# Side-chain changes in a minibinder against a sigma-70 factor

The binder covers a mostly helical surface of the DNA-directed RNA polymerase sigma-70 factor from Planctomycetia, where a stretch of nonpolar side chains is bordered by charged loop residues. The starting design, 78 residues long, meets it mainly through helices 3 and 4 and the loop between them.

Target: MNEHTRTVMRQWTLAQPVVSAFITSIVRDFTDRDDVLQDTAVAVLESSPRYDSARPFLAWALGIAQNQIRLYLRRCSRDRLLLDEGLVEIVAASFERVSSADHLRQLEELRECLSGLEDRERQLFELRYAQDLKPAAMGRILEMHPNTVSKALQRIRDQLRECLQRRAAMEGPA

Starting design: MRERVLEAIAELQEAIARGEPIEEIRRRGIERLEAILPEVEDEWLRAKIKAILAVLRYEGVTPEDLQVVLDFFRGRLQ

Predicted complex (target, then binder):
Amino acid sequence: MNEHTRTVMRQWTLAQPVVSAFITSIVRDFTDRDDVLQDTAVAVLESSPRYDSARPFLAWALGIAQNQIRLYLRRCSRDRLLLDEGLVEIVAASFERVSSADHLRQLEELRECLSGLEDRERQLFELRYAQDLKPAAMGRILEMHPNTVSKALQRIRDQLRECLQRRAAMEGPA
Amino acid sequence: MRERVLEAIAELQEAIARGEPIEEIRRRGIERLEAILPEVEDEWLRAKIKAILAVLRYEGVTPEDLQVVLDFFRGRLQ
Repeated sequence: MNEHTRTVMRQWTLAQPVVSAFITSIVRDFTDRDDVLQDTAVAVLESSPRYDSARPFLAWALGIAQNQIRLYLRRCSRDRLLLDEGLVEIVAASFERVSSADHLRQLEELRECLSGLEDRERQLFELRYAQDLKPAAMGRILEMHPNTVSKALQRIRDQLRECLQRRAAMEGPA
Repeated sequence: MRERVLEAIAELQEAIARGEPIEEIRRRGIERLEAILPEVEDEWLRAKIKAILAVLRYEGVTPEDLQVVLDFFRGRLQ
């Protein structure tokens, strides 16, 4: 509409491929990548009156994208079941190599153990293993100390390892 | 490989803090990360490297632009 807004939207057009690459590096679901990019474009337009042209445009736009990614990740943690088959396979690869002979059984046992996690534990686990976030980044997103995140992740890993060991104990301990 | 990417990020952030010319930072960053990229098999780590490269290749990128991206990925890789 006005000249300032036209300038912002022109700069957005030039920055969009970089912002898209940024989103792609974090958001795993192909359809969700487009949604986050669209939400970012809308946020850029709505925020355009507040853009200070003395500041670098890309830094401003990436800040908006980062906020949209954060909102997306919180929605995913709340709305998604931890038992998604893709997530279960990623988690299985993290704990031990799955042999082809036992692949389906191991996934079922992991799925059962994951179902025992409370909502907060599932959220942390998904951010770490499905989204590949480290405790420092998770702490910034969830407003938690990185040390608190690390300790919680360790408890979750121990919990899952213990659960898997109990189920494998059908062979009997020595 | 994560450690090597973290080392590259740290070097770029130190260069920004020293006030080195942005064009020199871009040149070294691109060279370093392009050398690392072929050795990385993990697709998600590759995507992160490619995002940093996209920022470094952006015409008119500033030290502030770089710091936003580098801070973000340092946190995700630690």

All structures and outcomes are computed, by comparing predicted complexes, and none is measured. Each variant is built on and compared with the reference, the best design up to that point. Changes are always in the binder, and target residues are identified as such.

## 1. G75->W

G75, in helix 4, only grazes target K134. With tryptophan here, the variant is predicted to bind worse. It has no reliable pose, so its contacts are unknown; the large ring may be hard to accommodate.

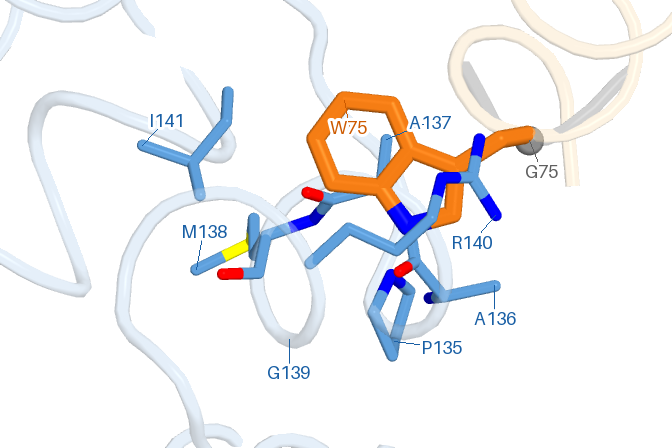
G75->W near target A137 and R140, with old side chains gray, new ones orange and target residues blue. Dashes in these pictures mark polar contacts in a single prediction; the description keeps to bonds found in a majority of the models.

## 2. V55->I, V68->T, V69->F, F72->M

V55 rests against target L58 and V68 against target A59. V69 brushes target L62, while F72 contacts target F22, I26 and Q66. The combination is predicted to be damaging. No dependable pose emerges, and no single change can be blamed.

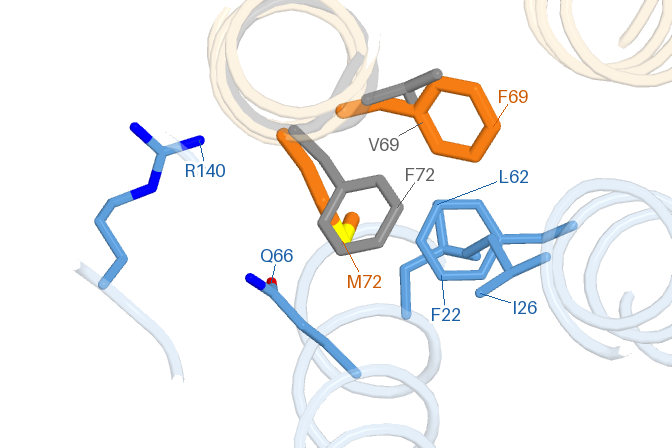
F72->M and V69->F beside target F22, I26, L62 and Q66.

## 3. V61->P

V61 lies in the loop before helix 4 and has no lasting target contact. Proline is predicted to bind worse, and the binder's placement becomes uncertain. Contacts offer no explanation, though proline could restrict the loop's backbone.

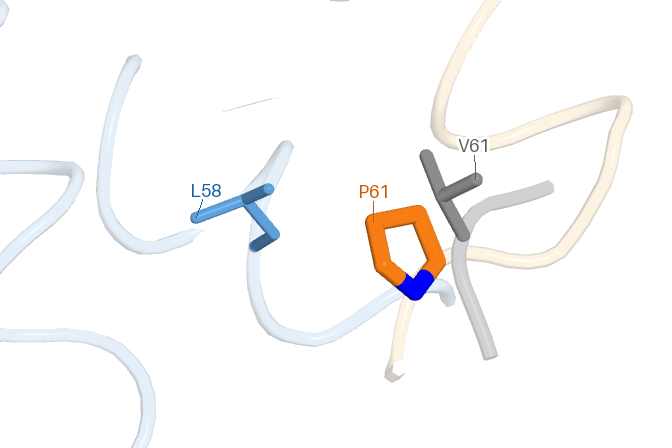
V61->P near target L58.

## 4. R76->Y

R76, late in helix 4, lies against target I26 and L133 and hydrogen-bonds to the backbone of target Q131. The change is predicted to be highly advantageous, and this variant becomes the reference. Tyrosine gives up that bond, keeps both nonpolar contacts and adds target A137. Its ring probably suits this hydrophobic patch better than a flexible, charged side chain.

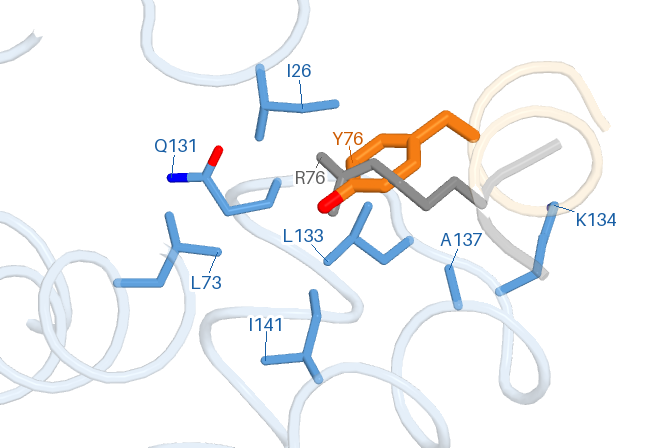
R76->Y among target I26, Q131, L133 and A137.

## 5. W44->F

W44, in helix 3, leans on target R28. The smaller ring is predicted to bind much worse here. F44 still meets R28, but helix 4 contacts shift: Y76 exchanges target L133 for target F22 and I141, F72 gains target L62, and D65 loses its packing on target L58. The penalty may reflect this rearrangement more than the local contact.

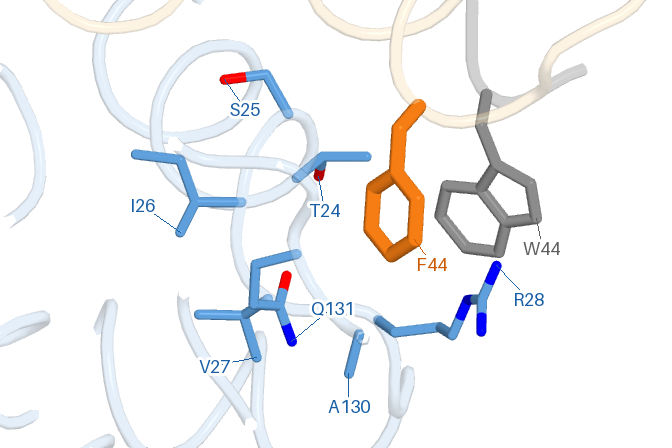
W44->F beside target V27 and R28.

## 6. A47->N, V55->A, F73->Y, Y76->F

A47 touches target S25, V55 target V18, and F73 target F22 and S25. Y76 covers target I26, L133 and A137. Together the changes are predicted to bind better, and all enter the reference.

N47 stays against S25, A55 nearly loses V18, and F76 has no stable contact. Y73 keeps its packing and adds a hydrogen bond to S25. Elsewhere, Y58 gains target L14, D65 bonds to the backbone of target L58, and F72 loses target Q66. The new hydrogen bonds may help, but no change is isolated.

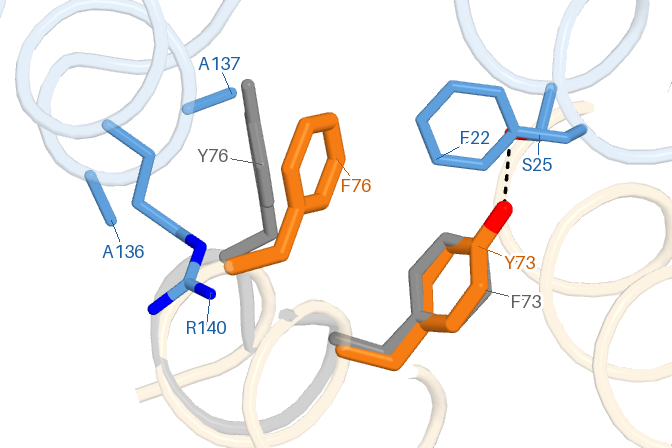
Y76->F and F73->Y with target F22, S25 and A137.

## 7. A51->L, F76->W

A51, in helix 3, sits against target A21, whereas F76 has no persistent partner. Enlarging both is predicted to be severely damaging. The pose is unresolved; crowding at the alanine pair is possible, but the tryptophan could equally be responsible.

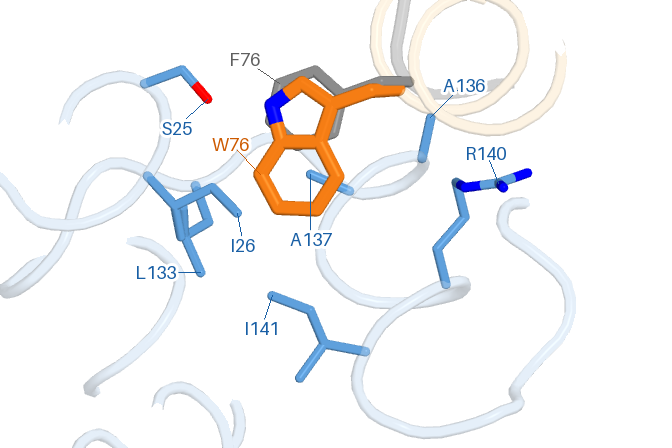
F76->W near target I26, L133 and A137.

## 8. L66->I, F76->Y

Neither of these helix 4 residues steadily touches the target. The variant is predicted to bind better and replaces the reference. I66 remains out of contact, while Y76 recovers target I26, L133 and A137. F72 regains target Q66 and K48 packs against target S25, although D65 loses target P56 and its bond to target L58. Restored tyrosine packing is the likeliest cause, without excluding a contribution from I66.

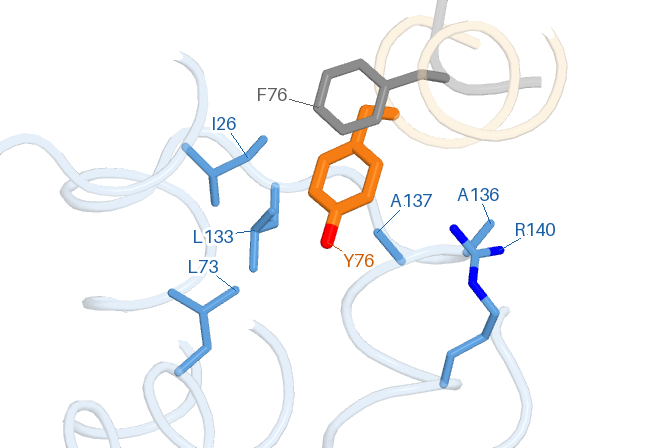
F76->Y against target I26, L133 and A137.

## 9. E43->W, K48->L

In helix 3, E43 has no regular contact, while K48 packs against target S25 and hydrogen-bonds to its backbone. Binding is predicted to be far worse. W43 reaches target R28 as W44 loses it, L48 scarcely meets S25, and Y76 loses target L133. The new tryptophan may displace its neighbor, though the leucine could also matter.

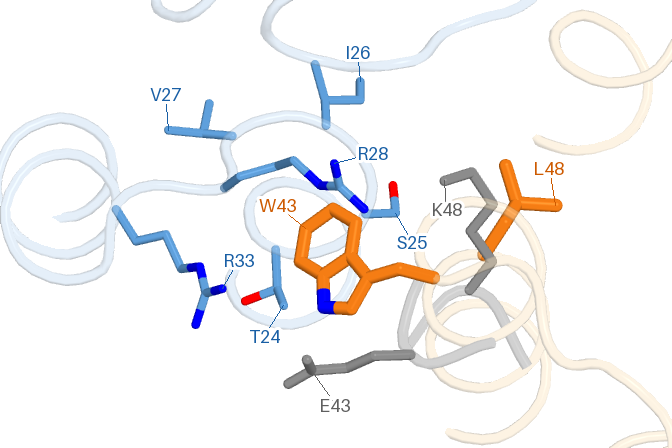
E43->W and K48->L near target S25 and R28.

## 10. E43->D, K48->T, A54->I, E64->D

E43 is free of steady contacts, K48 bonds to target S25, and A54 touches target V18. E64, in helix 4, forms a salt bridge with target R55 and rests on target P56. This set is predicted to be very damaging and yields no trustworthy pose. Isoleucine might crowd V18, or the shorter aspartate might fall short of R55.

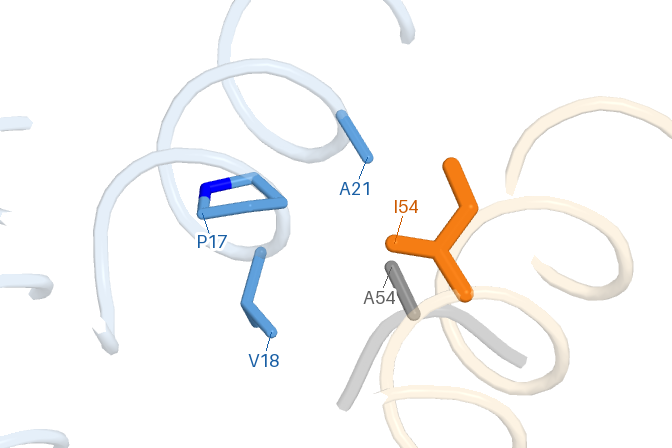
A54->I facing target P17, V18 and A21.

## 11. E43->Y, A51->I, D65->S, F72->W

E43 lacks a stable partner, A51 meets target A21, and F72 contacts target F22, I26 and Q66. D65 lies against target L58 and bonds to the backbone of target A59. The variant is predicted to bind much worse, with no settled pose. Added bulk at 51 or 72 is a plausible but unproven cause.

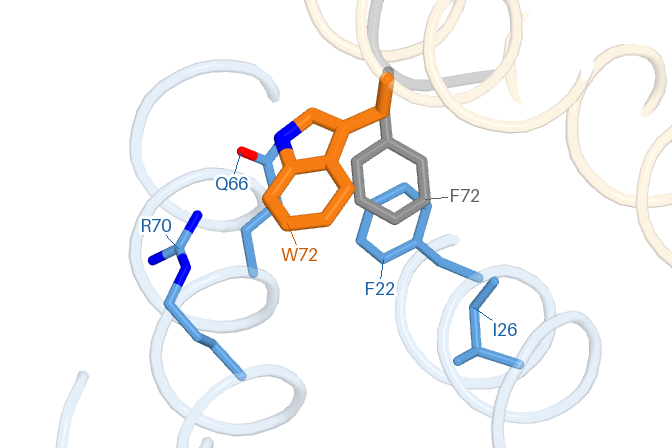
F72->W beside target F22, I26 and Q66.

## 12. W44->M, K48->D

W44 contacts target R28, and K48 bonds to the backbone of target S25. The pair is predicted to be tolerated, with little net effect, and the reference stays. M44 keeps R28, D48 only skims S25, and F72 and Y76 gain target R140 and I141, respectively. The lysine's hydrogen bond thus seems dispensable in this setting.

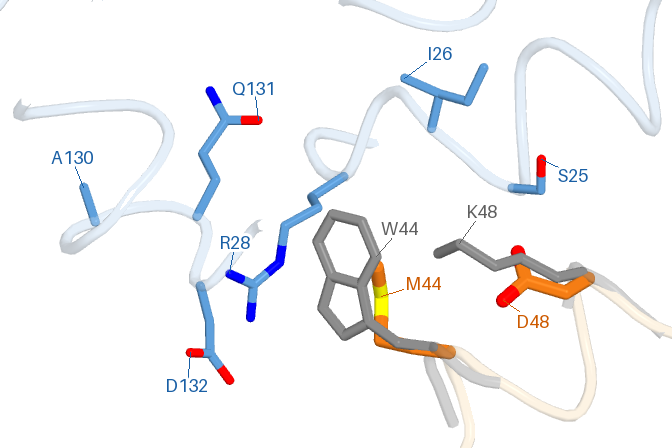
W44->M and K48->D near target S25, R28 and D132.

## 13. L12->M, W44->E, K48->L, Y73->L

L12, in helix 1, makes no steady target contact. W44 meets target R28, K48 bonds to target S25, and Y73 packs on target F22 and S25, also hydrogen-bonding to the serine. The predicted effect is strongly damaging.

M12 stays out of contact. E44 forms a salt bridge with R28 but approaches the like-charged target D132. L48 hardly reaches S25, and L73 contacts F22 and target I26 instead of S25. Repulsion and the weakened hold on S25 may outweigh both the bridge and a new bond from the F72 backbone to target R140.

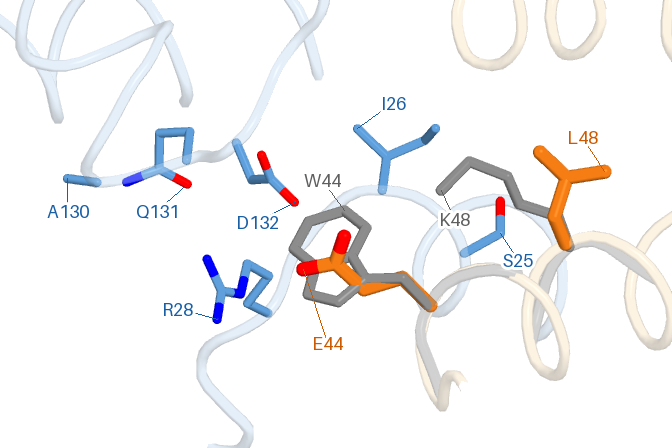
W44->E and K48->L with target S25, R28 and D132.

## 14. T62->A, F72->T, Y73->W, G75->V

Loop residue T62 rests on target P56, and G75 grazes target R140. F72 and Y73 share target F22 and between them reach target S25, I26 and Q66. The variant is predicted to bind far worse and cannot be placed reliably. Shrinking one ring while enlarging its neighbor may spoil the fit around F22.

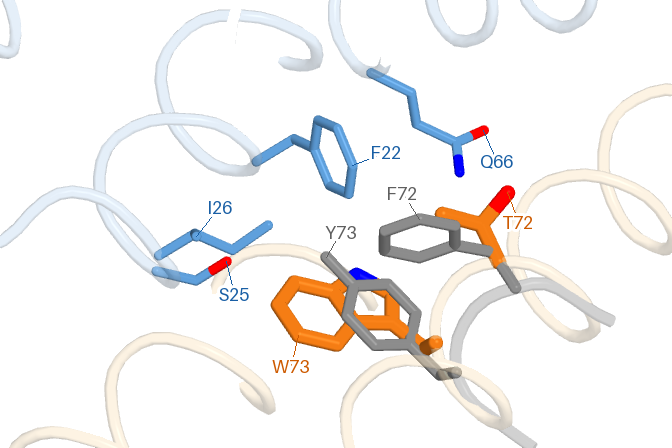
Y73->W and F72->T around target F22, S25, I26 and Q66.

## 15. R2->I, A51->M, A54->D, E64->F

R2, in helix 1, is near the like-charged target K134. A51 and A54 touch target A21 and V18, and E64 pairs with target R55. These changes are predicted to be highly damaging, leaving the pose undefined. Possible causes include crowding at A21, a charge against V18 and removal of the salt bridge.

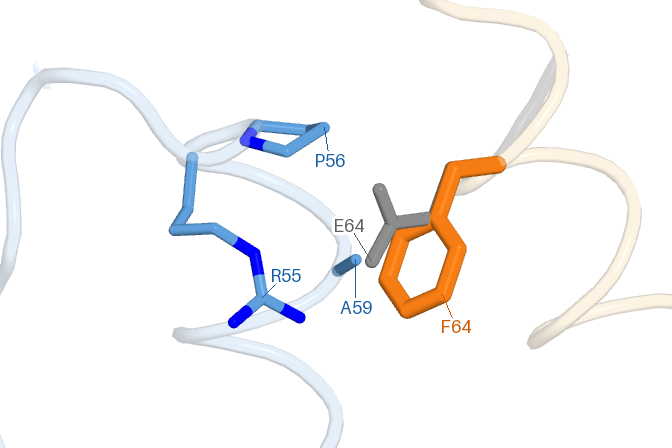
E64->F beside target R55, P56 and A59.

## 16. R2->Y, E43->I, W44->F, Y58->F

R2 lies near target K134, E43 has no consistent contact, and W44 meets target R28. Y58, in the loop, covers target A15, V18 and L58. Predicted binding is essentially unchanged, so the reference is kept. Y2 brushes target D132 and K134, I43 stays free, and F44 retains R28. F58 keeps its partners and adds target L14, suggesting that the ring matters more than the hydroxyl.

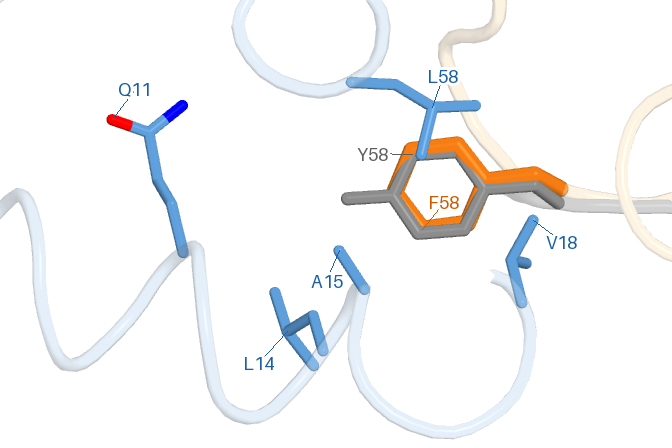
Y58->F against target L14, A15, V18 and L58.

## 17. D65->S, Y73->H

D65 touches target L58 and bonds to the backbone of target A59; Y73 packs on target F22 and S25 and bonds to the latter. The variant is predicted to bind worse. Both hydrogen bonds survive and S65 adds packing on A59, but H73 no longer packs against S25. The smaller, more polar ring may cover this surface less well, though the serine's effect is not separated.

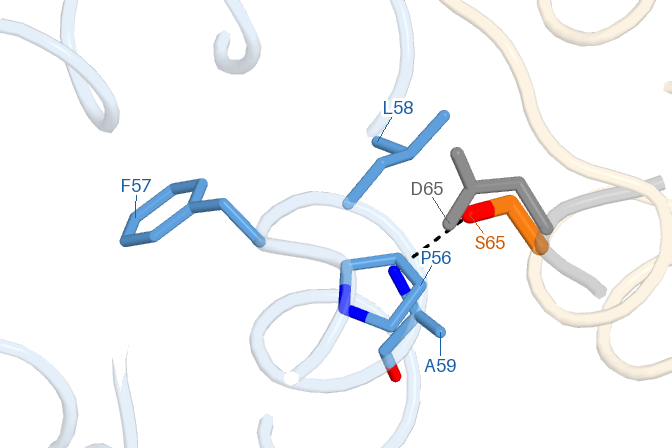
D65->S next to target P56, L58 and A59.

## 18. W44->F

W44 again rests against target R28, now in a later reference than in variant 5. This time phenylalanine is predicted to be tolerated, leaving binding about the same and the reference in place. F44 keeps R28, and no other contacts change. The earlier penalty therefore seems to depend on the rest of the binder.

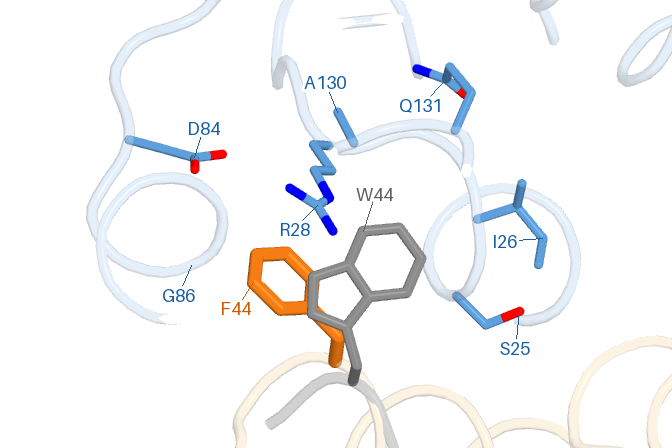
W44->F near target I26, R28 and Q131.

## What the predictions favor

The best design is variant 8, which has a confidently modelled interface and is predicted to bind far better than the start. It carries A47->N, V55->A, L66->I, F73->Y and R76->Y.

Final design: MRERVLEAIAELQEAIARGEPIEEIRRRGIERLEAILPEVEDEWLRNKIKAILAALRYEGVTPEDIQVVLDFYRGYLQ

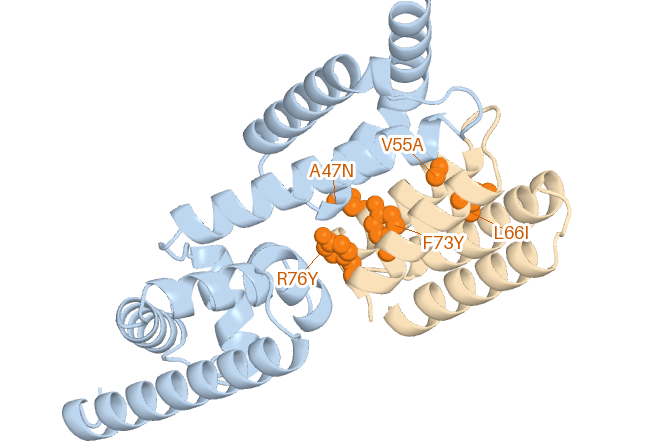
The final complex, with the target pale blue, the binder pale orange and side chains that differ from the start as orange spheres.

The predictions favor an aromatic cluster on binder helix 4. Tyrosine at 76, against target I26, L133 and A137, has the clearest support. Phenylalanine at 72 and tyrosine at 73 cover target F22, with Y73 also bonding to target S25. A ring at 58, either tyrosine or phenylalanine, suits the patch around target V18 and L58.

Small residues at 51 and 54 appear suited to target A21 and V18, although larger ones were tried only alongside other changes. At the margins, the favored design keeps E64 paired with target R55 and D65 bonded to the backbone of target A59. Position 44, against target R28, accepts tryptophan, phenylalanine or methionine in some backgrounds.

Tryptophan at 75 and proline at 61 are each disfavored in the starting design. On evidence from combined changes only, the predictions also argue against replacing F72 or Y73, placing leucine at 48, or putting an acid at 44 near target D132.